Student: Which surface of the target, the archaeal CRISPR-associated endonuclease Cas2, does this minibinder cover?

Tutor: Mainly a face of beta strands and the adjoining loops, with the binder's three helices lying against it. All the structures and outcomes here are computed, not measured.

Student: The target sequence is: MLVYLYDLKSSVKDYNRLKRNFYYHLNKNGYNQYFWKTKSVLVAPDEMERALDGFFKDFNKFVVAYKIHTDSIEEME

The starting binder is: SSRPLSPEQRGRLGRLVDKAMRNLAEFVAEEERSPKPTMSPEKLERFARASARLLRAIREGGQERTPEVRRELEELRREFEELAREQ

Predicted structure:
């Protein structure tokens, strides 16, 4: 089991457009099924790691994210 | 796979955890006053407690307490699976 804890950088230029785009793609990929009742936390099975890592990497200039495994906490690049 | 977090990274993580805790509290309050809640009061309490335990463990364990974070993640997984089955 993986947890992604993230926050959107509200200080960036075009914040509202980037926020809409982020959630559009998150929902389009079906990752919204992993929300832990709040949007700032995804709880996902281990097999989703590669896909979710790629997704957060695509948004890394806009999103601060931490990936939590059973034995580590990692700030995503 | 992981290096110790820098002081700057720990600060960012802490602020993110604090925000997630506030979002959790707001979610609970909205559910409690909702005319059409998404979960029963018992399930809401269990979800909130498990989520708060995980978030506190992440804040503390990201420095030295990996086995504690593992325990809370496993507990949260059980709660998540139980909630999903009751849909």

Each step is compared with the baseline, the best design so far. What does R12L/A20M do? Binder Arg12 forms a salt bridge with target Glu75, and Ala20 just grazes target Leu5 and Ser40.

Tutor: The pair is predicted to impair binding, and the model cannot place the variant reliably. Leucine cannot keep the salt bridge, and methionine may crowd the space around alanine, but either could be responsible.

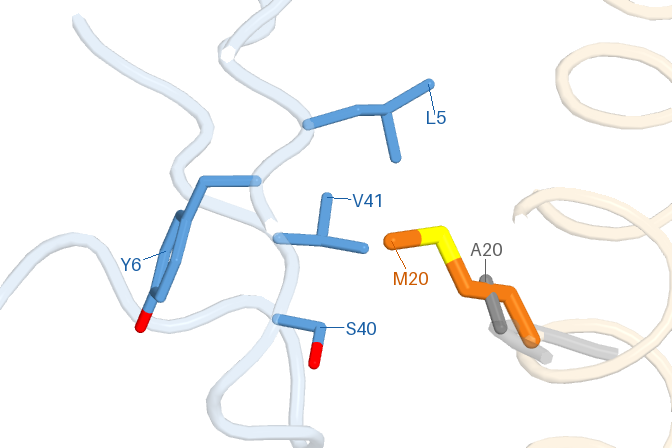
A20M near target Leu5, Ser40 and Val41, with the old side chain gray, the new one orange and target residues blue. Only one of the repeated predictions is pictured each time, with dashes for its possible hydrogen bonds; the text follows the consensus of the predictions, so the two can differ.

Student: And F47H/F80L? Both phenylalanines rest on target Trp36, and Phe47 also reaches target Lys37.

Tutor: That is predicted to be neutral, so the baseline stays. His47 keeps Trp36 but loses Lys37, while Leu80 touches Trp36 and target Met1. This patch seems to tolerate somewhat smaller side chains.

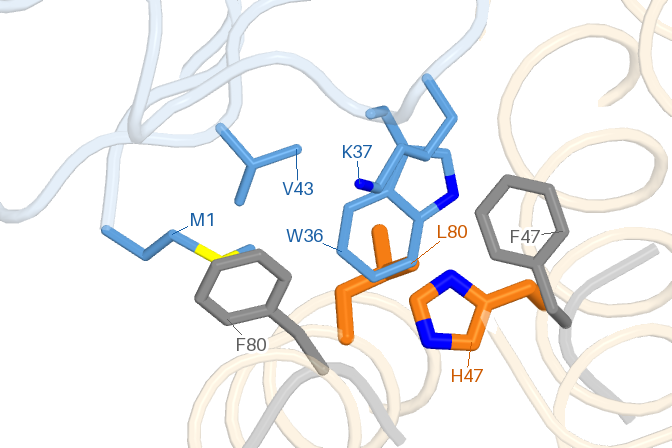
F47H and F80L with target Met1, Trp36, Lys37 and Val43.

Student: In I58K/L76I, binder Ile58 lies against target Ile68, while Leu76 has no lasting target contact.

Tutor: The variant is less likely to bind, by the model, and has no dependable pose. A charged lysine would suit that hydrophobic contact poorly, though the replacement at 76 may also contribute.

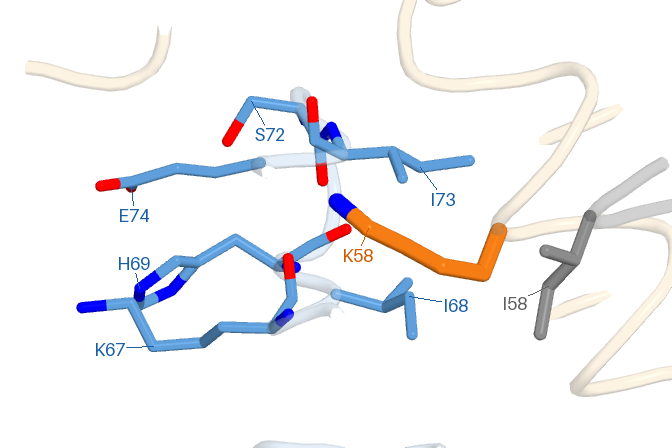
I58K, laid onto the earlier design's pose, near target Ile68, His69 and Ile73.

Student: What about R3E/K43H? Neither binder Arg3, in the opening loop, nor Lys43, in helix 2, holds on to the target.

Tutor: The modelled interaction gets much stronger, and this becomes the baseline. Neither new residue makes a steady contact. Elsewhere, binder Arg12 now leans on target Tyr66, and binder Gln9 loses its hydrogen bond to target Glu75. Those shifts don't explain the gain. Reduced positive charge might matter, but neither replacement can be credited alone.

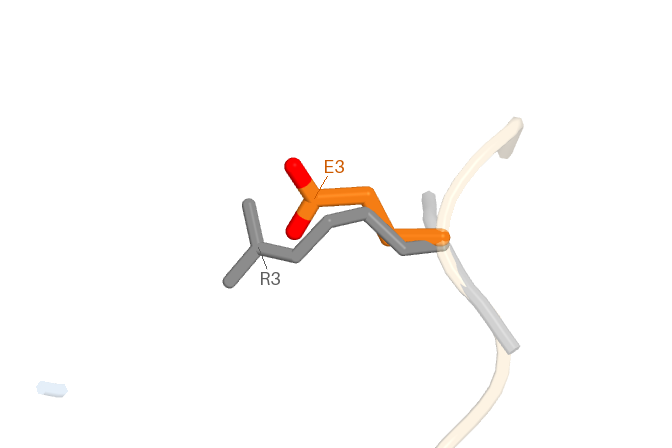
R3E, with no target residue close enough to be drawn.

Student: V17A shortens a helix 1 residue that only brushes target Leu5. What happens?

Tutor: It is expected to be a much weaker binder. Ala17 still brushes Leu5, and binder Leu13 picks up target Ile73, so the contacts offer little explanation. Valine may supply bulk that supports the binder's own helices.

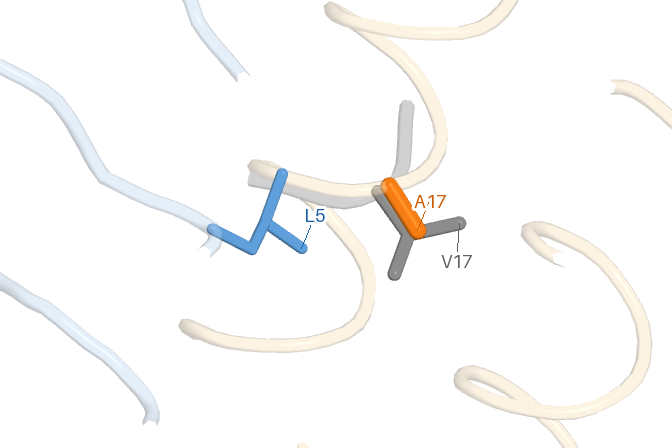
V17A beside target Leu5.

Student: Its neighbour, binder Leu16, nestles among target Leu5, Tyr6, Asp7, Val64 and Tyr66. How does L16F fare?

Tutor: The modelled interaction gets weaker. Phe16 touches the same residues, and binder Phe27 gains target Thr38. However, binder Leu5 and Arg12 come off target Tyr66, and binder Gln9 stops packing against target Glu75. The larger ring probably shifts the start of helix 1.

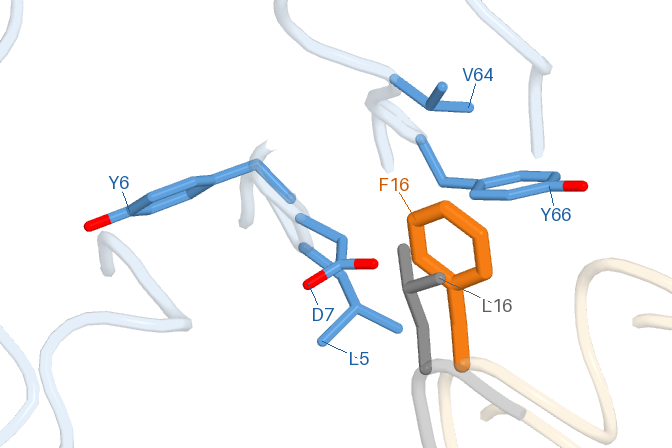
L16F among target Leu5, Tyr6, Asp7, Val64 and Tyr66.

Student: Farther along that helix, Asn23 sits against target Thr38. What does N23A give?

Tutor: It is predicted to be strongly deleterious. Ala23 still touches Thr38; binder Gln9 regains its hydrogen bond to target Glu75, while Arg12 leaves target Tyr66. The polar loop around target Thr38 and Ser40 plausibly suits an amide better than a methyl group, which cannot hydrogen-bond.

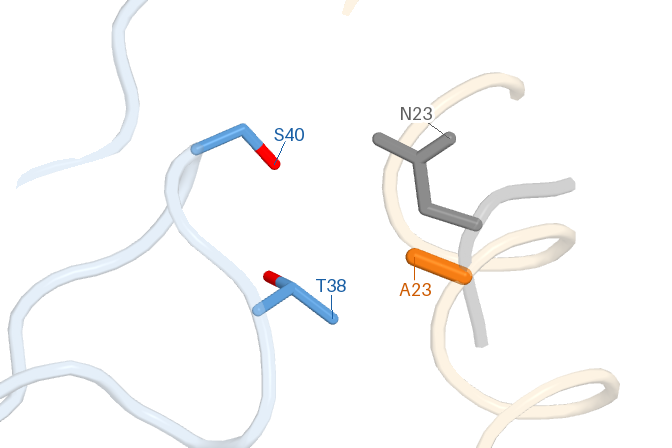
N23A beside target Thr38 and Ser40.

Student: A20L returns to the binder alanine that skims target Leu5 and Ser40, this time alone.

Tutor: This is predicted to impair binding greatly. Leu20 does press on target Leu5 and Val41, and contacts appear elsewhere, including binder Leu76 with target Trp36. But binder Leu5 and Arg12 lose target Tyr66, and binder Glu74 loses target Thr70. A bigger side chain may force the binder to sit differently, which would also fit the earlier methionine variant.

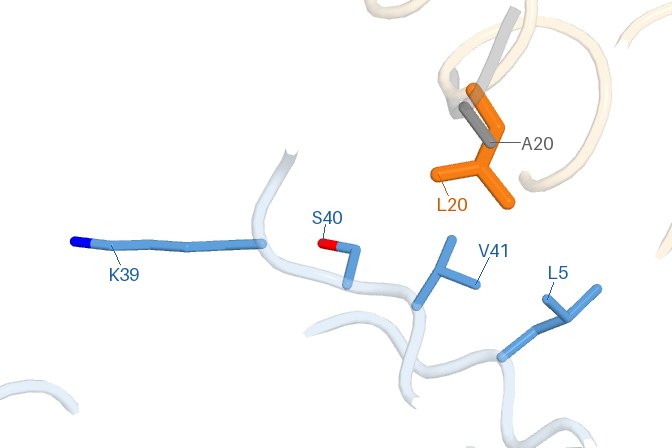
A20L with target Leu5, Lys39, Ser40 and Val41.

Student: L5W/M39W changes the binder's loops, where Leu5 touches target Tyr66 and Met39 touches target Lys37.

Tutor: The variant is far less likely to bind, by the model, which finds no trustworthy arrangement. Tryptophan may be too bulky at either site or both.

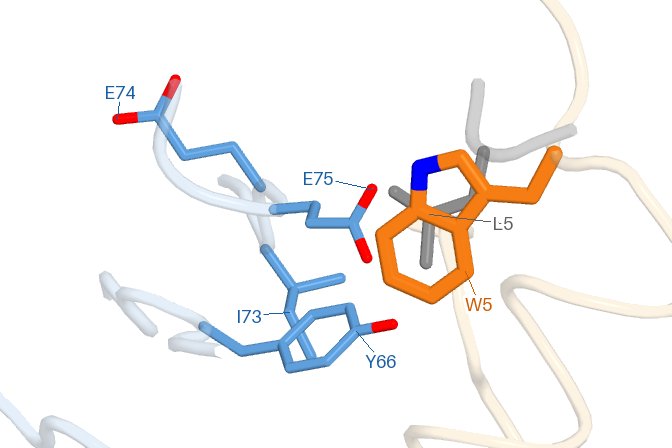
L5W near target Tyr66, Ile73, Glu74 and Glu75.

Student: And G61P? Binder Gly61 ends helix 2, in faint contact with target Ile73.

Tutor: It is expected to be a weaker binder. Pro61 has no steady contact. Despite some gains along helix 1, binder Ser51 loses its hydrogen bond to target Trp36, Arg12 leaves target Tyr66, and Glu74 leaves target Thr70. Proline cannot adopt many of glycine's backbone angles, so it may distort the turn.

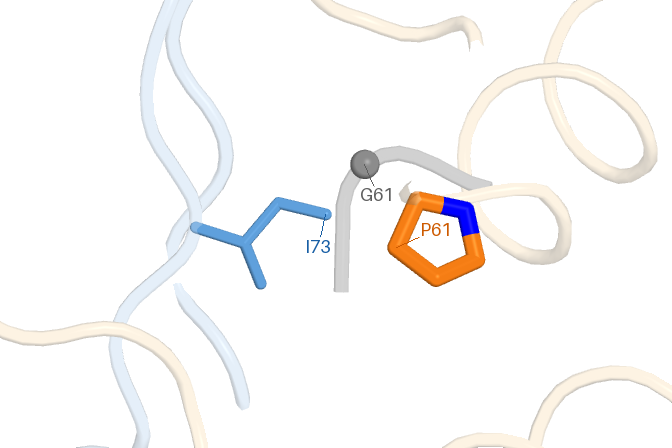
G61P near target Ile73.

Student: What about V17P, at the binder valine that lightly touches target Leu5?

Tutor: That is predicted to be highly deleterious, with no reliable pose. Proline lacks the backbone NH needed in mid-helix and probably disrupts helix 1. Like alanine, it may also fail to fill valine's space.

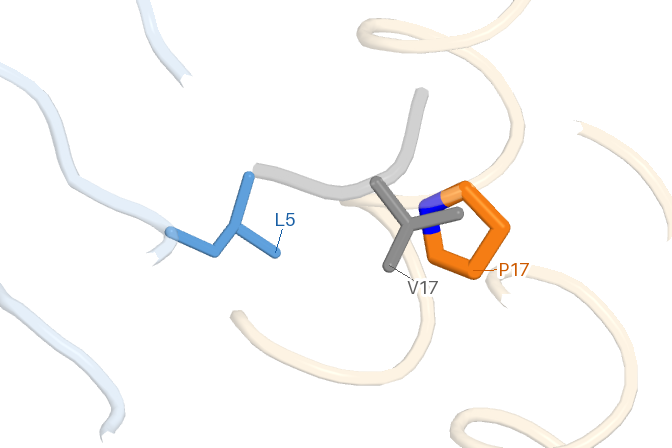
V17P, laid onto the earlier design's pose, beside target Leu5.

Student: L5F/F47P alters binder Leu5, on target Tyr66, and Phe47, on target Trp36 and Lys37.

Tutor: Binding is predicted to be severely impaired, and the binder's placement is uncertain. Proline could break helix 2, in a position where the histidine variant was tolerated. Both variants with an aromatic at binder position 5 fare badly, but each carries another replacement, so that blame is tentative.

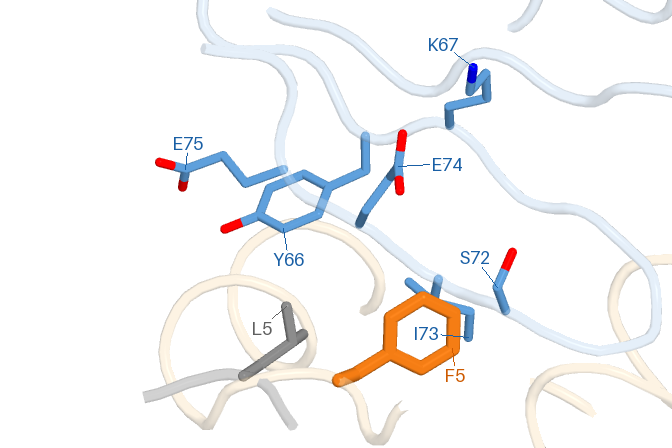
L5F, laid onto the earlier design's pose, near target Tyr66, Ile73 and Glu75.

Student: In E74Q/Q87D, binder Glu74 rests on target Thr70, and the terminal Gln87 grazes target Lys37.

Tutor: The modelled interaction gets much weaker. Gln74 keeps Thr70, Asp87 makes no lasting contact, and binder Arg70 gains target Asp71. Such small contact changes don't account for the drop.

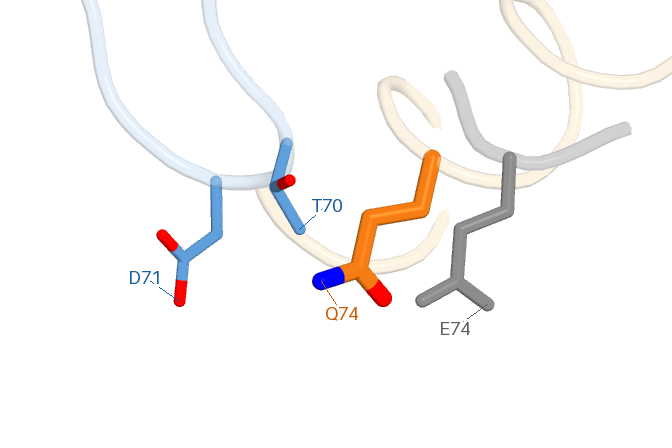
E74Q beside target Thr70 and Asp71.

Student: Next door in helix 3, Leu73 lies against target Ile68 and Thr70. What does L73S do?

Tutor: It is far less likely to bind, by the model. Ser73 still touches Thr70 and hydrogen-bonds to its backbone, but loses Ile68, and binder Arg12 again leaves target Tyr66. The new bond apparently cannot make up for leucine's hydrophobic bulk.

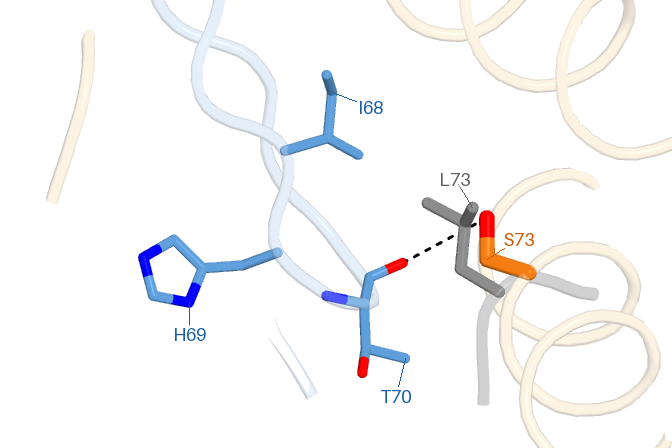
L73S with target Ile68, His69 and Thr70.

Student: And A84R? Binder Ala84, late in helix 3, makes no steady contact with the target.

Tutor: It is predicted to improve binding greatly, and joins R3E/K43H in the baseline. Arg84 hydrogen-bonds to the backbone of target Val43. Binder Asn23 also gains a hydrogen bond to target Ser40, and binder Arg65 one to the backbone of target Thr70. Binder Phe47 moves from target Lys37 to Thr38, while Met39 leaves Lys37 and Arg12 leaves target Tyr66. Arginine's reach probably anchors this end of the helix and helps the rest settle.

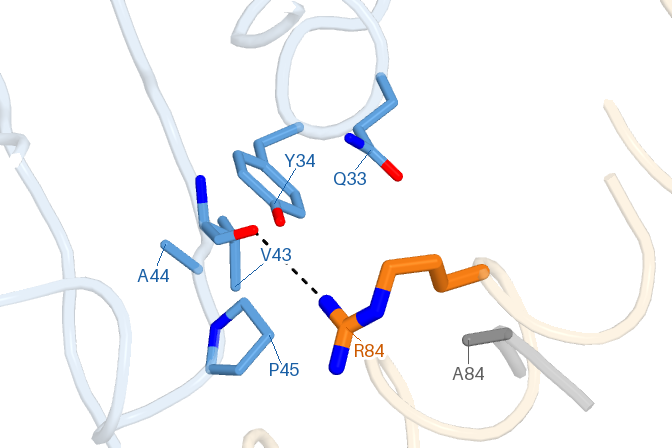
A84R with target Gln33, Tyr34, Val43, Ala44 and Pro45.

Student: Besides that bond to Thr70, binder Arg65 lies along target Asp71 and Ser72. What follows from R65K?

Tutor: It is expected to be a far weaker binder. Lys65 hydrogen-bonds to the backbone of Asp71 instead, and the packing is gone. Since the charge is unchanged, arginine's broad, flat guanidinium group seems to be what suits this loop.

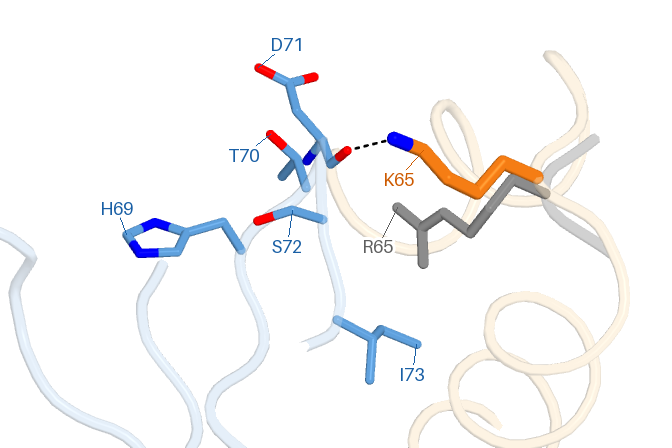
R65K with target Thr70, Asp71 and Ser72.

Student: L83F/Q87P changes the binder's tail, where neither Leu83 nor Gln87 now has a steady target contact.

Tutor: The pair is predicted to be strongly deleterious. Neither new residue engages the target. Binder Met39 and Phe47 return to target Lys37, Phe47 leaves Thr38, and binder Arg70 loses a salt bridge with target Asp71. Changes flanking Arg84 may unsettle helix 3, though their effects can't be separated.

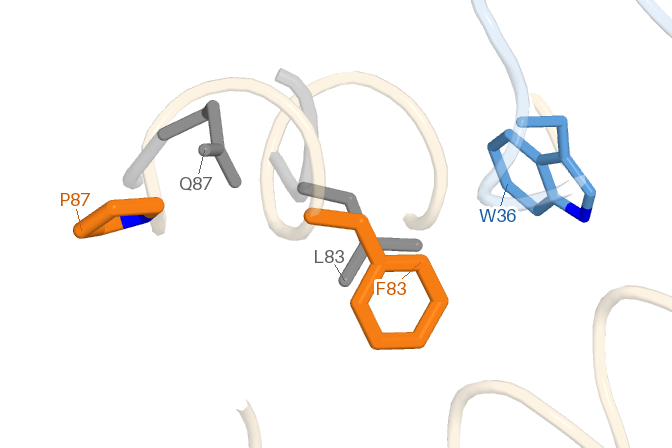
L83F and Q87P near target Trp36.

Student: And L13I/L24I? Binder Leu13 rests on target Tyr66, and Leu24 just reaches target Thr38.

Tutor: The modelled interaction gets weaker. Ile13 keeps Tyr66, Ile24 sits more firmly on Thr38, and binder Arg12 and Asn23 gain hydrogen bonds to those residues, respectively. Yet binder Leu5 loses Tyr66, Leu16 loses target Val64, and Gln9 no longer packs against target Glu75. Isoleucine branches close to the backbone, so either replacement may nudge helix 1 out of place.

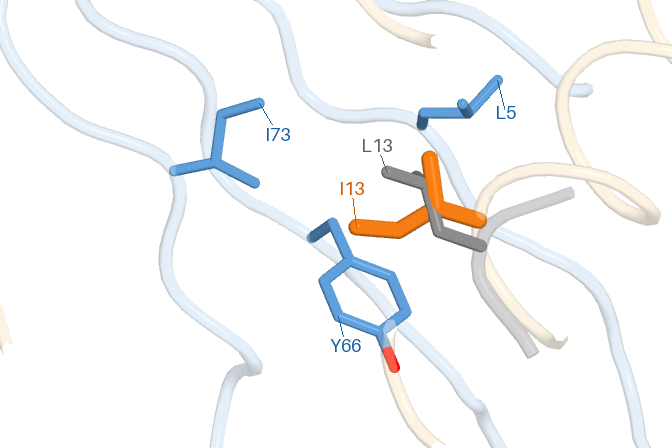
L13I with target Leu5, Tyr66 and Ile73.

Student: Which design comes out best overall?

Tutor: The one carrying R3E/K43H/A84R. It is expected to be a much stronger binder than the start, and its interface is modelled with confidence.

Its sequence is: SSEPLSPEQRGRLGRLVDKAMRNLAEFVAEEERSPKPTMSPEHLERFARASARLLRAIREGGQERTPEVRRELEELRREFEELRREQ

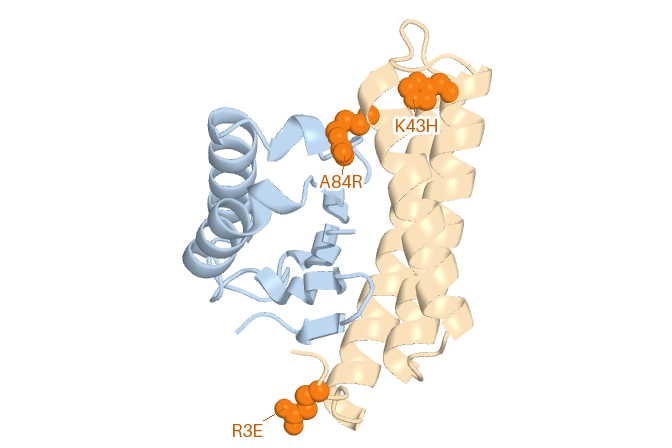
The whole final complex, with the target pale blue, the binder pale orange and the side chains that differ from the start as orange spheres.

Student: So what does this target want from a binder?

Tutor: The predictions favor closely fitting hydrophobic side chains over the strands. Binder Leu5, Leu13 and Leu16 gather around target Tyr66, Leu54 covers target Val3, Ile58 covers target Ile68, and Leu73 meets target Thr70. Binder positions 47 and 80 appear more forgiving.

Around these, they favor polar side chains with the right reach: binder Asn23 for target Thr38 and Ser40, Arg65 for the target's Thr70 loop, and Arg84 for the backbone of target Val43. Binder Arg12, Lys19 and Arg70 pair with target Glu75, Asp7 and Asp71, respectively, and binder Gln9 hydrogen-bonds to target Tyr66 and Glu75. Glu3 and His43 are favored together, for unclear reasons.

The predictions argue against extra bulk at binder positions 16 and 20, and possibly 5; smaller side chains at 17, 23 and 73; lysine at 65; and proline within the helices or at Gly61. A new contact is not enough when the surrounding fit suffers.